# Designing a minibinder for a Vibrio head-tail connector protein

The target is a head-tail connector protein from Vibrio. Its site is largely helical, with aromatic and aliphatic side chains among polar ones, and several charged residues in the adjoining loops.

Target sequence: MIELSEIKLQCRIEIEDTYEDRYLEMLLKAAQSYIDTFLNQKVRWDGSTGDIPLYHDIKLAVLMLIGHWYENREATTAINLKEVPLATNCLLEQYRVIQTGYLRDSV

The starting minibinder, of 68 residues: PDPEAERLLRELRAAVDNPEEFDRASRRFLRRIMELLESGDPERRAEGEIAAEQFLEALKEFVRRRQQ

Folding the sequences together gives this model.
């Protein structure tokens, strides 16, 4: 399970500051949706339903995606726009494609 | 529905085949979503919720297309 306090730590937001809580929750849903879709299977985000556990690498990928979207929303356009999604995909690749891509080889 | 959010969503959907443009369009759309969700006006917050759901759908479409 990924706590809002962990997201705030990633984004450099004080835990007591609740002004952006709804936005951060939305970013969490977006990261989870990205990852489930990329993996073509469901992660057990809340520990009860899904195909695979919330491995540490997957949790790191969530936090990296959220940080990327939060930090780059306006004022940080000088950051390399491709590096965070590429690093995220590298972390996730081991849980993906091997099962689905091989079944879809081909013709 | 918020007119600026609708415009940004159209731009986001148009960028679905270009990862760099999709990332830039995503950040513009997310900024507008944040502004709506942080508004003191309940109607603006509701518009932000609608836009947030639209972002999730666009994001799923982007990822699916690249897994083709």
């Amino acid at each position: 399970m990924i706590e809002l306090s962990e997201i705030k730590l990633q984004c450099r937001i004080e835990i007591e500051d609740t002004y952006e809580d709804r936005y951060l929750e939305m970013l969490l849903k977006a990261a989870q949706s990205y990852i489930d879709t990329f993996l073509n299977q469901k992660v057990r985000w809340d520990g009860s339903t899904g195909d695979i556990p919330l491995y540490h690498d997957i949790k790191l990928a969530v936090l990296m995606l959220i940080g990327h979207w939060y930090e780059n929303r306006e004022a940080t356009t000088a950051i390399n726009l491709k590096e965070v999604p590429l690093a995220t995909n590298c972390l996730l690749e081991q849980y993906r494609v091997i099962q689905t891509g091989y079944l879809r080889d081909s013709v | 529905p918020d007119p600026e959010a609708e415009r940004l969503l159209r731009e986001l959907r148009a960028a679905v085949d270009n990862p760099e443009e999709f990332d830039r369009a995503s950040r513009r759309f997310l900024r507008r979503i944040m502004e709506l969700l942080e508004s003191g006006d309940p109607e603006r917050r509701a518009e932000g919720e609608i836009a947030a759901e639209q972002f999730l759908e666009a994001l799923k479409e982007f990822v699916r297309r690249r897994q083709q």

The binder meets the target with its second and third helices. Each design is made from the running best, initially this starting sequence, and compared with it. All structures and outcomes here are computed rather than measured, and real binding may differ.

## The second helix and the end of the third

Tighter or looser binding after Leu30Ile and Lys60Glu? Far looser, by prediction. Binder Leu30, in the second helix, nestles among target Tyr23, Met26, Leu27 and Trp69, while Lys60, in the third, grazes target Ser33 and Thr37. The variant cannot be placed reliably. A changed hydrophobic shape or the reversed charge could be responsible.

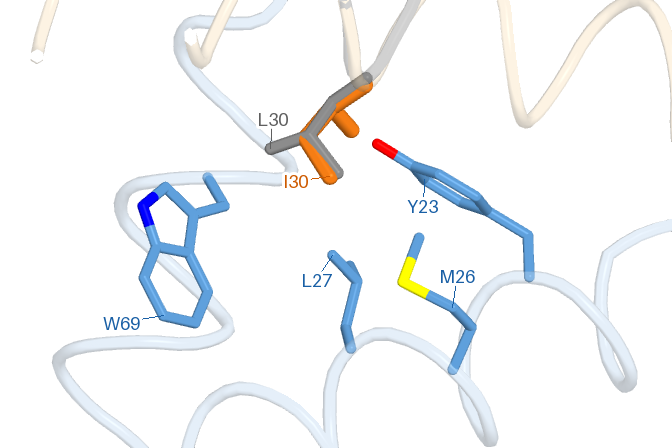
Leu30Ile overlaid on the earlier pose, with the old side chain gray, the new one orange, and target Tyr23, Met26, Leu27 and Trp69 blue. Here and below, any dashes link polar atoms that lie close in one sampled model; some don't hold up in repeat predictions, and the text doesn't count them.

What is the effect of Ile33Val and Gln67Thr? Very unfavourable: predicted binding suffers badly. Binder Ile33, in the second helix, only brushes target Met26, whereas Gln67, ending the third, hydrogen-bonds to the backbone of target Thr37 and Phe38. No dependable arrangement emerges afterwards. Threonine may be too short for those bonds, though valine could share the blame.

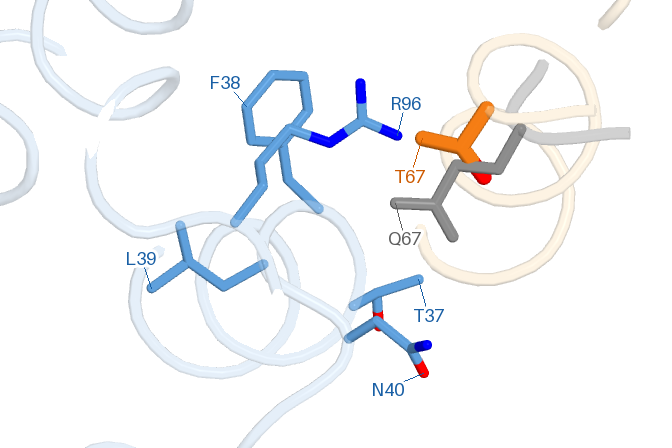
Gln67Thr beside target Thr37, Phe38 and Arg96.

Is Glu38Asp harmful or helpful? Very harmful, the prediction suggests. Binder Glu38, in the second helix, lies against target Tyr19 and the like-charged Glu20. With aspartate, the binder's placement becomes uncertain. The shorter side chain may keep the repulsion while offering less surface for contact.

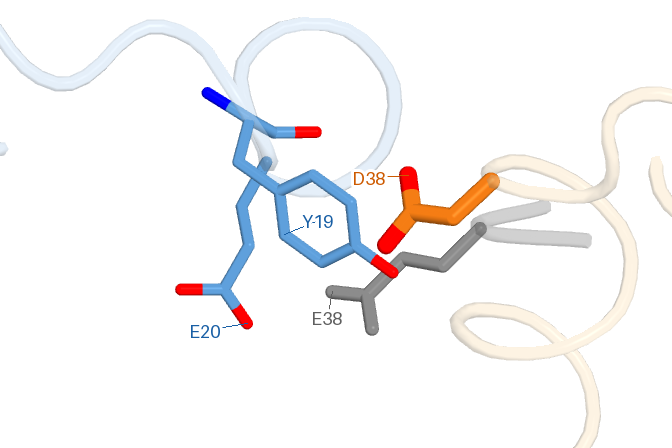
Glu38Asp with target Tyr19 and Glu20.

Is the binder improved by Leu30Asn and Glu38Arg? It appears not; modelled binding worsens greatly. Arginine could in principle pair with target Glu20, but there is no trustworthy pose to show it. Polar asparagine probably suits the hydrophobic surroundings of binder position 30 poorly, although its effect is not isolated.

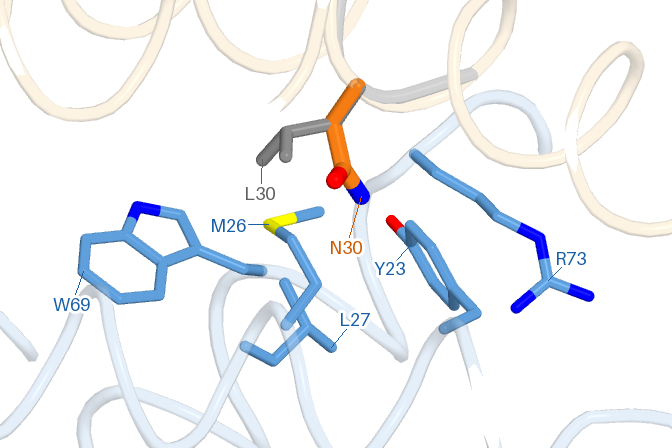
Leu30Asn overlaid on the earlier pose, among target Tyr23, Met26, Leu27 and Trp69.

## Across both binding helices

Is binding tighter or looser with Arg27Gln and Ala52Tyr? It is predicted to be much looser. In the second helix, binder Arg27 hydrogen-bonds to the backbone of target Asn72 and touches Leu81; glutamine rests against target Trp69 instead. In the third, tyrosine keeps alanine's contact with target Met26, bonds to that residue's backbone and reaches Lys29. Binder Leu37 and Glu38 lose touch with target Tyr23 and Tyr19 respectively, suggesting that the pair disturbs the wider fit.

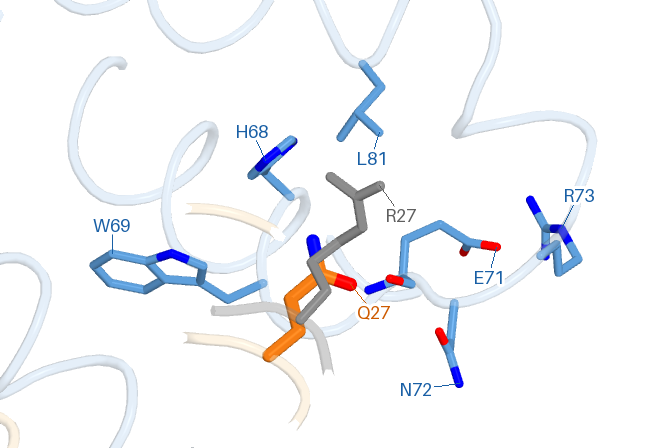
Arg27Gln near target Trp69, Asn72 and Leu81.

How do Asp23Tyr and Leu59Val affect binding? Very unfavourably, in the model. Binder Asp23, in the second helix, hydrogen-bonds to target His68, and Leu59, in the third, fits against target Ala30, Tyr34 and Trp69. The new contacts cannot be read with confidence. Tyrosine might disrupt the polar pairing, or the smaller valine might leave a gap.

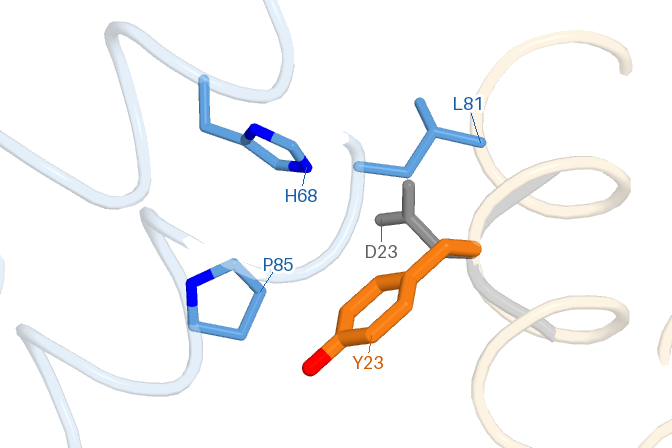
Asp23Tyr overlaid on the earlier pose, near target His68, Leu81 and Pro85.

Do Leu37Arg and Phe55Met harm or help? Apparently they do great harm to predicted binding. Binder Leu37, in the second helix, leans on target Arg22 and Tyr23, while Phe55, in the third, covers target Ala30. The variant finds no convincing position. Repulsion between the arginines and loss of the aromatic ring are both plausible causes.

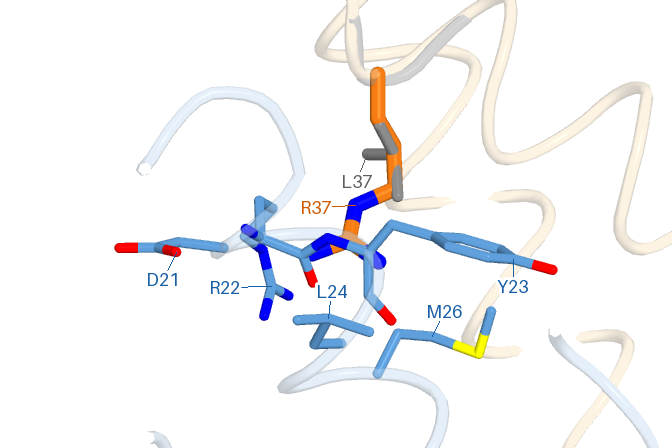
Leu37Arg overlaid on the earlier pose, beside target Arg22, Tyr23 and Met26.

## The middle of the third helix

Does Lys60Tyr improve the binder? Seemingly not; computed binding is far worse. Binder Lys60 only skims target Ser33 and Thr37, yet tyrosine leaves the whole pose in doubt. The ring may be too bulky, but such faint contacts do not explain so large a loss.

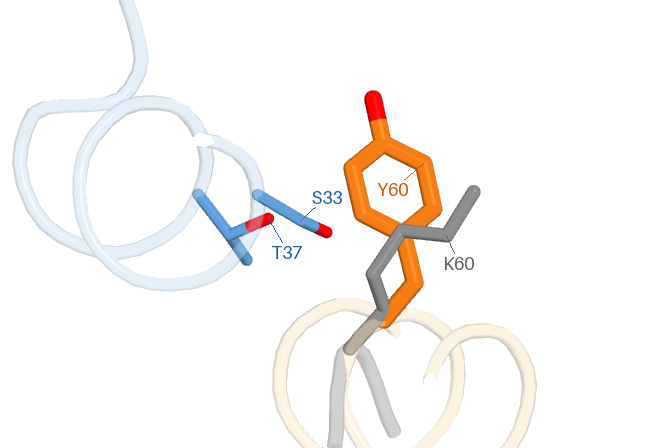
Lys60Tyr overlaid on the earlier pose, next to target Ser33 and Thr37.

Tighter or looser after Leu56Ile? Tighter, by prediction, and this design becomes the running best. Both side chains contact target Lys29 and Ala30. Elsewhere, binder Asp23 and Arg27 engage target His68 more fully and binder Lys60 settles against target Ser33, while binder Glu49 loses its salt bridge to target Arg22. Isoleucine branches nearer the backbone, which may subtly reseat the helices.

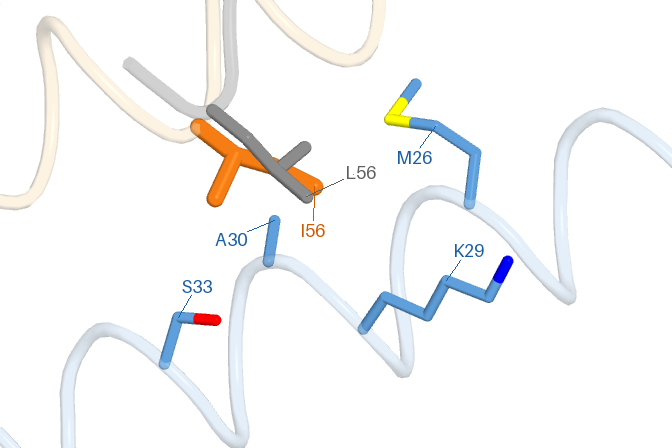
Leu56Ile with target Lys29, Ala30 and Ser33.

## The polar flanks of the second helix

What does Arg27Phe do to binding? Its effect is neutral: predicted binding is about the same. In the running best, binder Arg27 hydrogen-bonds to target His68 and the Glu71 backbone. Phenylalanine lies against target His68, Trp69, Asn72 and Leu81, so added packing may offset the lost bonds.

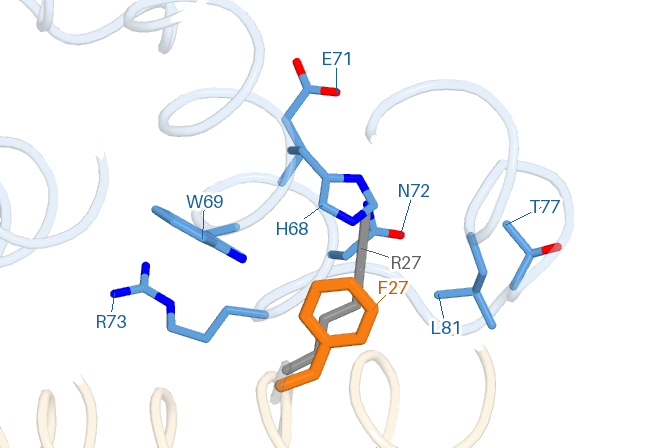
Arg27Phe among target His68, Trp69, Asn72 and Leu81.

Are Glu38Ile and Lys60Leu harmful or helpful? Neither, going by the model. Binder Ile38 touches target Tyr19 and Glu20 without glutamate's repulsion, and Leu60 keeps the contact with target Ser33. Binder Glu49 regains its salt bridge, but Arg27 loses its bond to the target His68 backbone. These shifts may cancel.

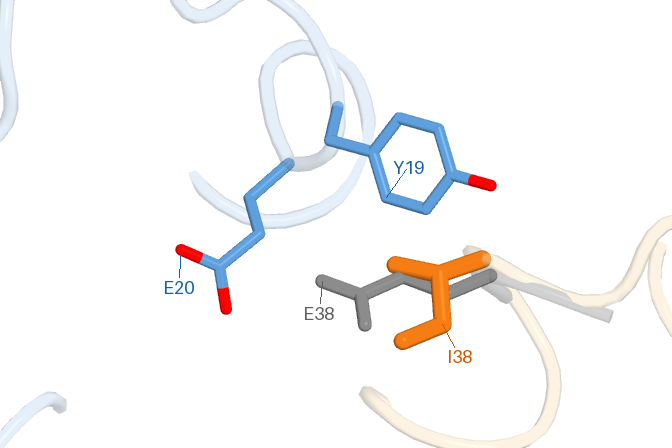
Glu38Ile beside target Tyr19 and Glu20.

Is the binder improved by Asp23Glu? It appears not; the prediction hardly changes. Either acid hydrogen-bonds to target His68 and touches Leu81, which probably explains why the extra length is tolerated. The running best still carries only Leu56Ile.

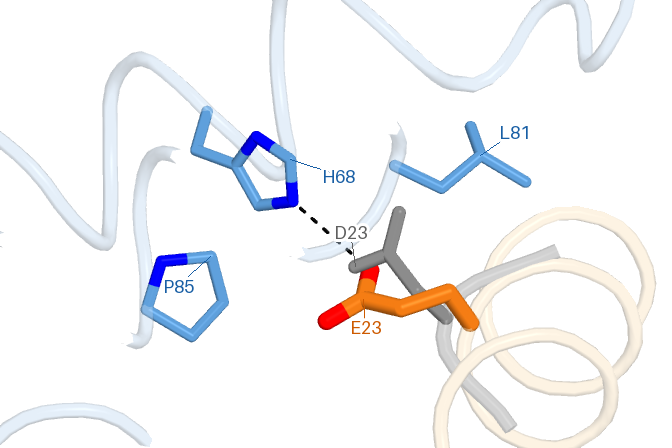
Asp23Glu with target His68, Leu81 and Pro85.

Do Arg27Asn and Met34Lys tighten or loosen binding? They are predicted to tighten it, and both join the running best. Binder Asn27 exchanges arginine's contacts for hydrogen bonds to target Asn72, through its own backbone, and to the backbone of target Arg73. Further along the second helix, Lys34 keeps methionine's contact with target Tyr23 and adds a salt bridge to target Glu20. Lysine's hydrocarbon stem and charged tip seem suited to these neighbours, but neither substitution can be credited alone.

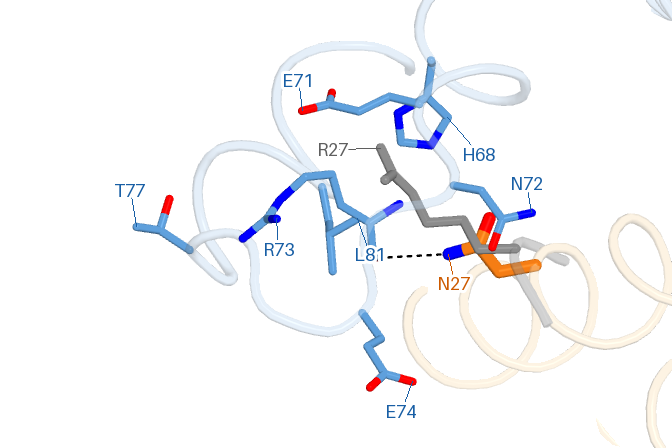
Arg27Asn near target His68, Glu71, Asn72 and Arg73.

What effect does Asp23Glu have on this new running best? A neutral one: expected binding is essentially unaltered. Glutamate preserves the hydrogen bond to target His68 and lies more closely against it and Leu81. Losses elsewhere, including binder Leu30's contact with target Leu27, may balance that gain.

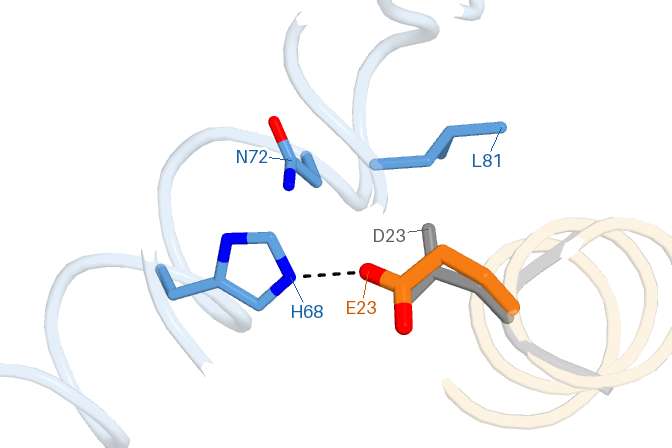
Asp23Glu beside target His68, Asn72 and Leu81.

Are Lys34Asn and Lys60Ala harmful or helpful? Harmful, apparently, as predicted binding weakens. Binder Asn34 still meets target Tyr23, but a hydrogen bond replaces the salt bridge to target Glu20. Binder Ala60 scarcely reaches target Ser33, where lysine rested. Either loss could matter.

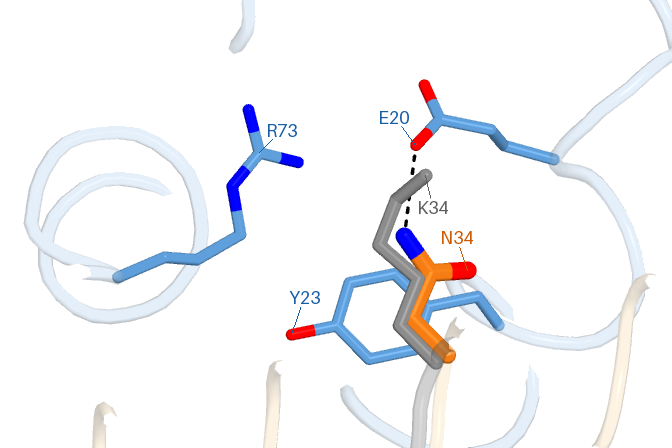
Lys34Asn with target Glu20, Tyr23 and Arg73.

## The edges of the interface

Does Glu49Asp improve the binder? It seems not; modelled binding stays level. In the third helix, binder Glu49 is only loosely in touch with target Arg22, whereas aspartate forms a salt bridge. Competition from water may leave this pairing worth little.

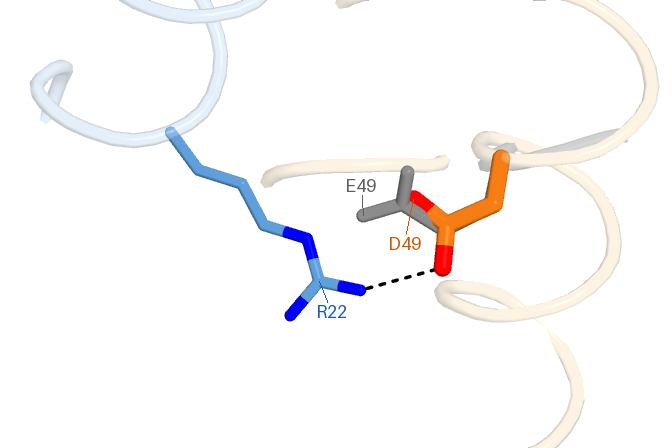
Glu49Asp next to target Arg22.

Tighter or looser with Glu49Asp and Gln67Asn together? Neither, really, in the prediction. This time binder Asp49 hardly reaches target Arg22. Binder Asn67 keeps the bond to the target Thr37 backbone and trades the one to Phe38 for one to target Arg96, perhaps an even exchange.

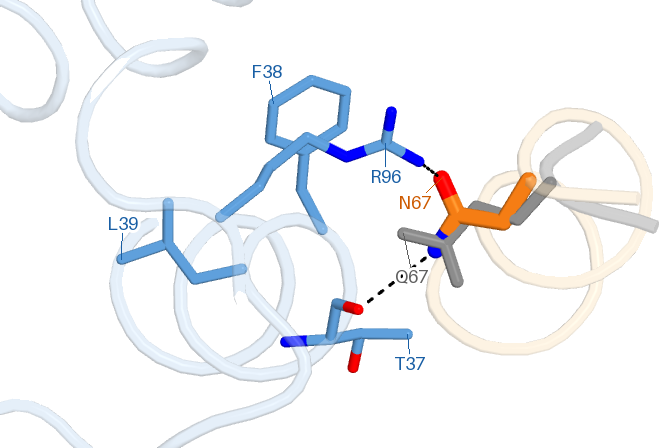
Gln67Asn near target Thr37, Phe38 and Arg96.

How do Glu20Val and Arg66Met affect binding? Computed binding is much the same. In the second helix, valine gives up binder Glu20's salt bridge to target Lys82, suggesting that it is dispensable. At binder position 66, in the third helix, neither side chain consistently meets the target.

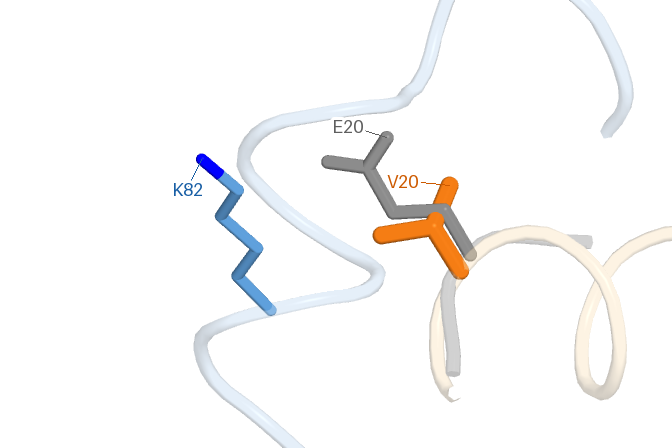
Binder Glu20Val beside target Lys82.

## The whole interface

The best design overall carries Arg27Asn, Met34Lys and Leu56Ile. It is predicted to bind far better than the start, with a confidently modelled interface.

Its sequence: PDPEAERLLRELRAAVDNPEEFDRASNRFLRRIKELLESGDPERRAEGEIAAEQFIEALKEFVRRRQQ

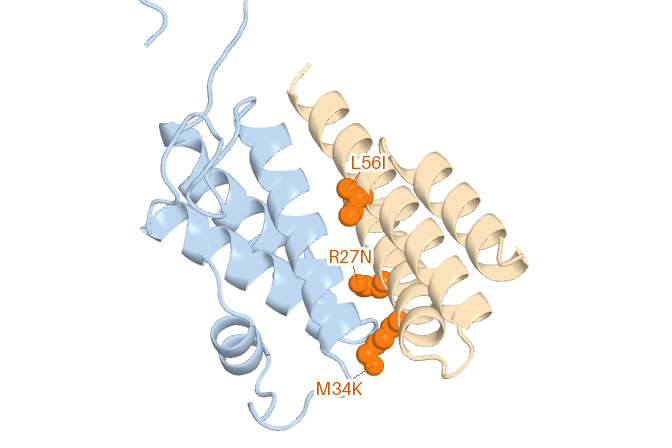
The final complex, with the target pale blue, the binder pale orange and the side chains that differ from the start as orange spheres.

The predictions favour a hydrophobic centre, with binder Leu30 and Leu37 around target Tyr23, and binder Phe55, Ile56, Leu59 and Val63 along the target helix from Lys29 to Phe38. Isoleucine is preferred to leucine at binder position 56; support for the others comes from their contacts or from paired substitutions.

Around that centre, they favour binder Asn27 at the target's Asn72–Arg73 loop together with binder Lys34 facing target Glu20. Either acid serves at binder position 23, opposite target His68, and either amide at position 67, near the target Thr37 backbone. Salt bridges from binder positions 20 and 49 appear optional.

The clearest things to avoid in the binder are aspartate at 38 and tyrosine at 60, each predicted to be very damaging alone in the starting design, although isoleucine and leucine at those respective positions are tolerated together later. Replacing Leu30 also calls for caution, since both designs that do so fare far worse in prediction.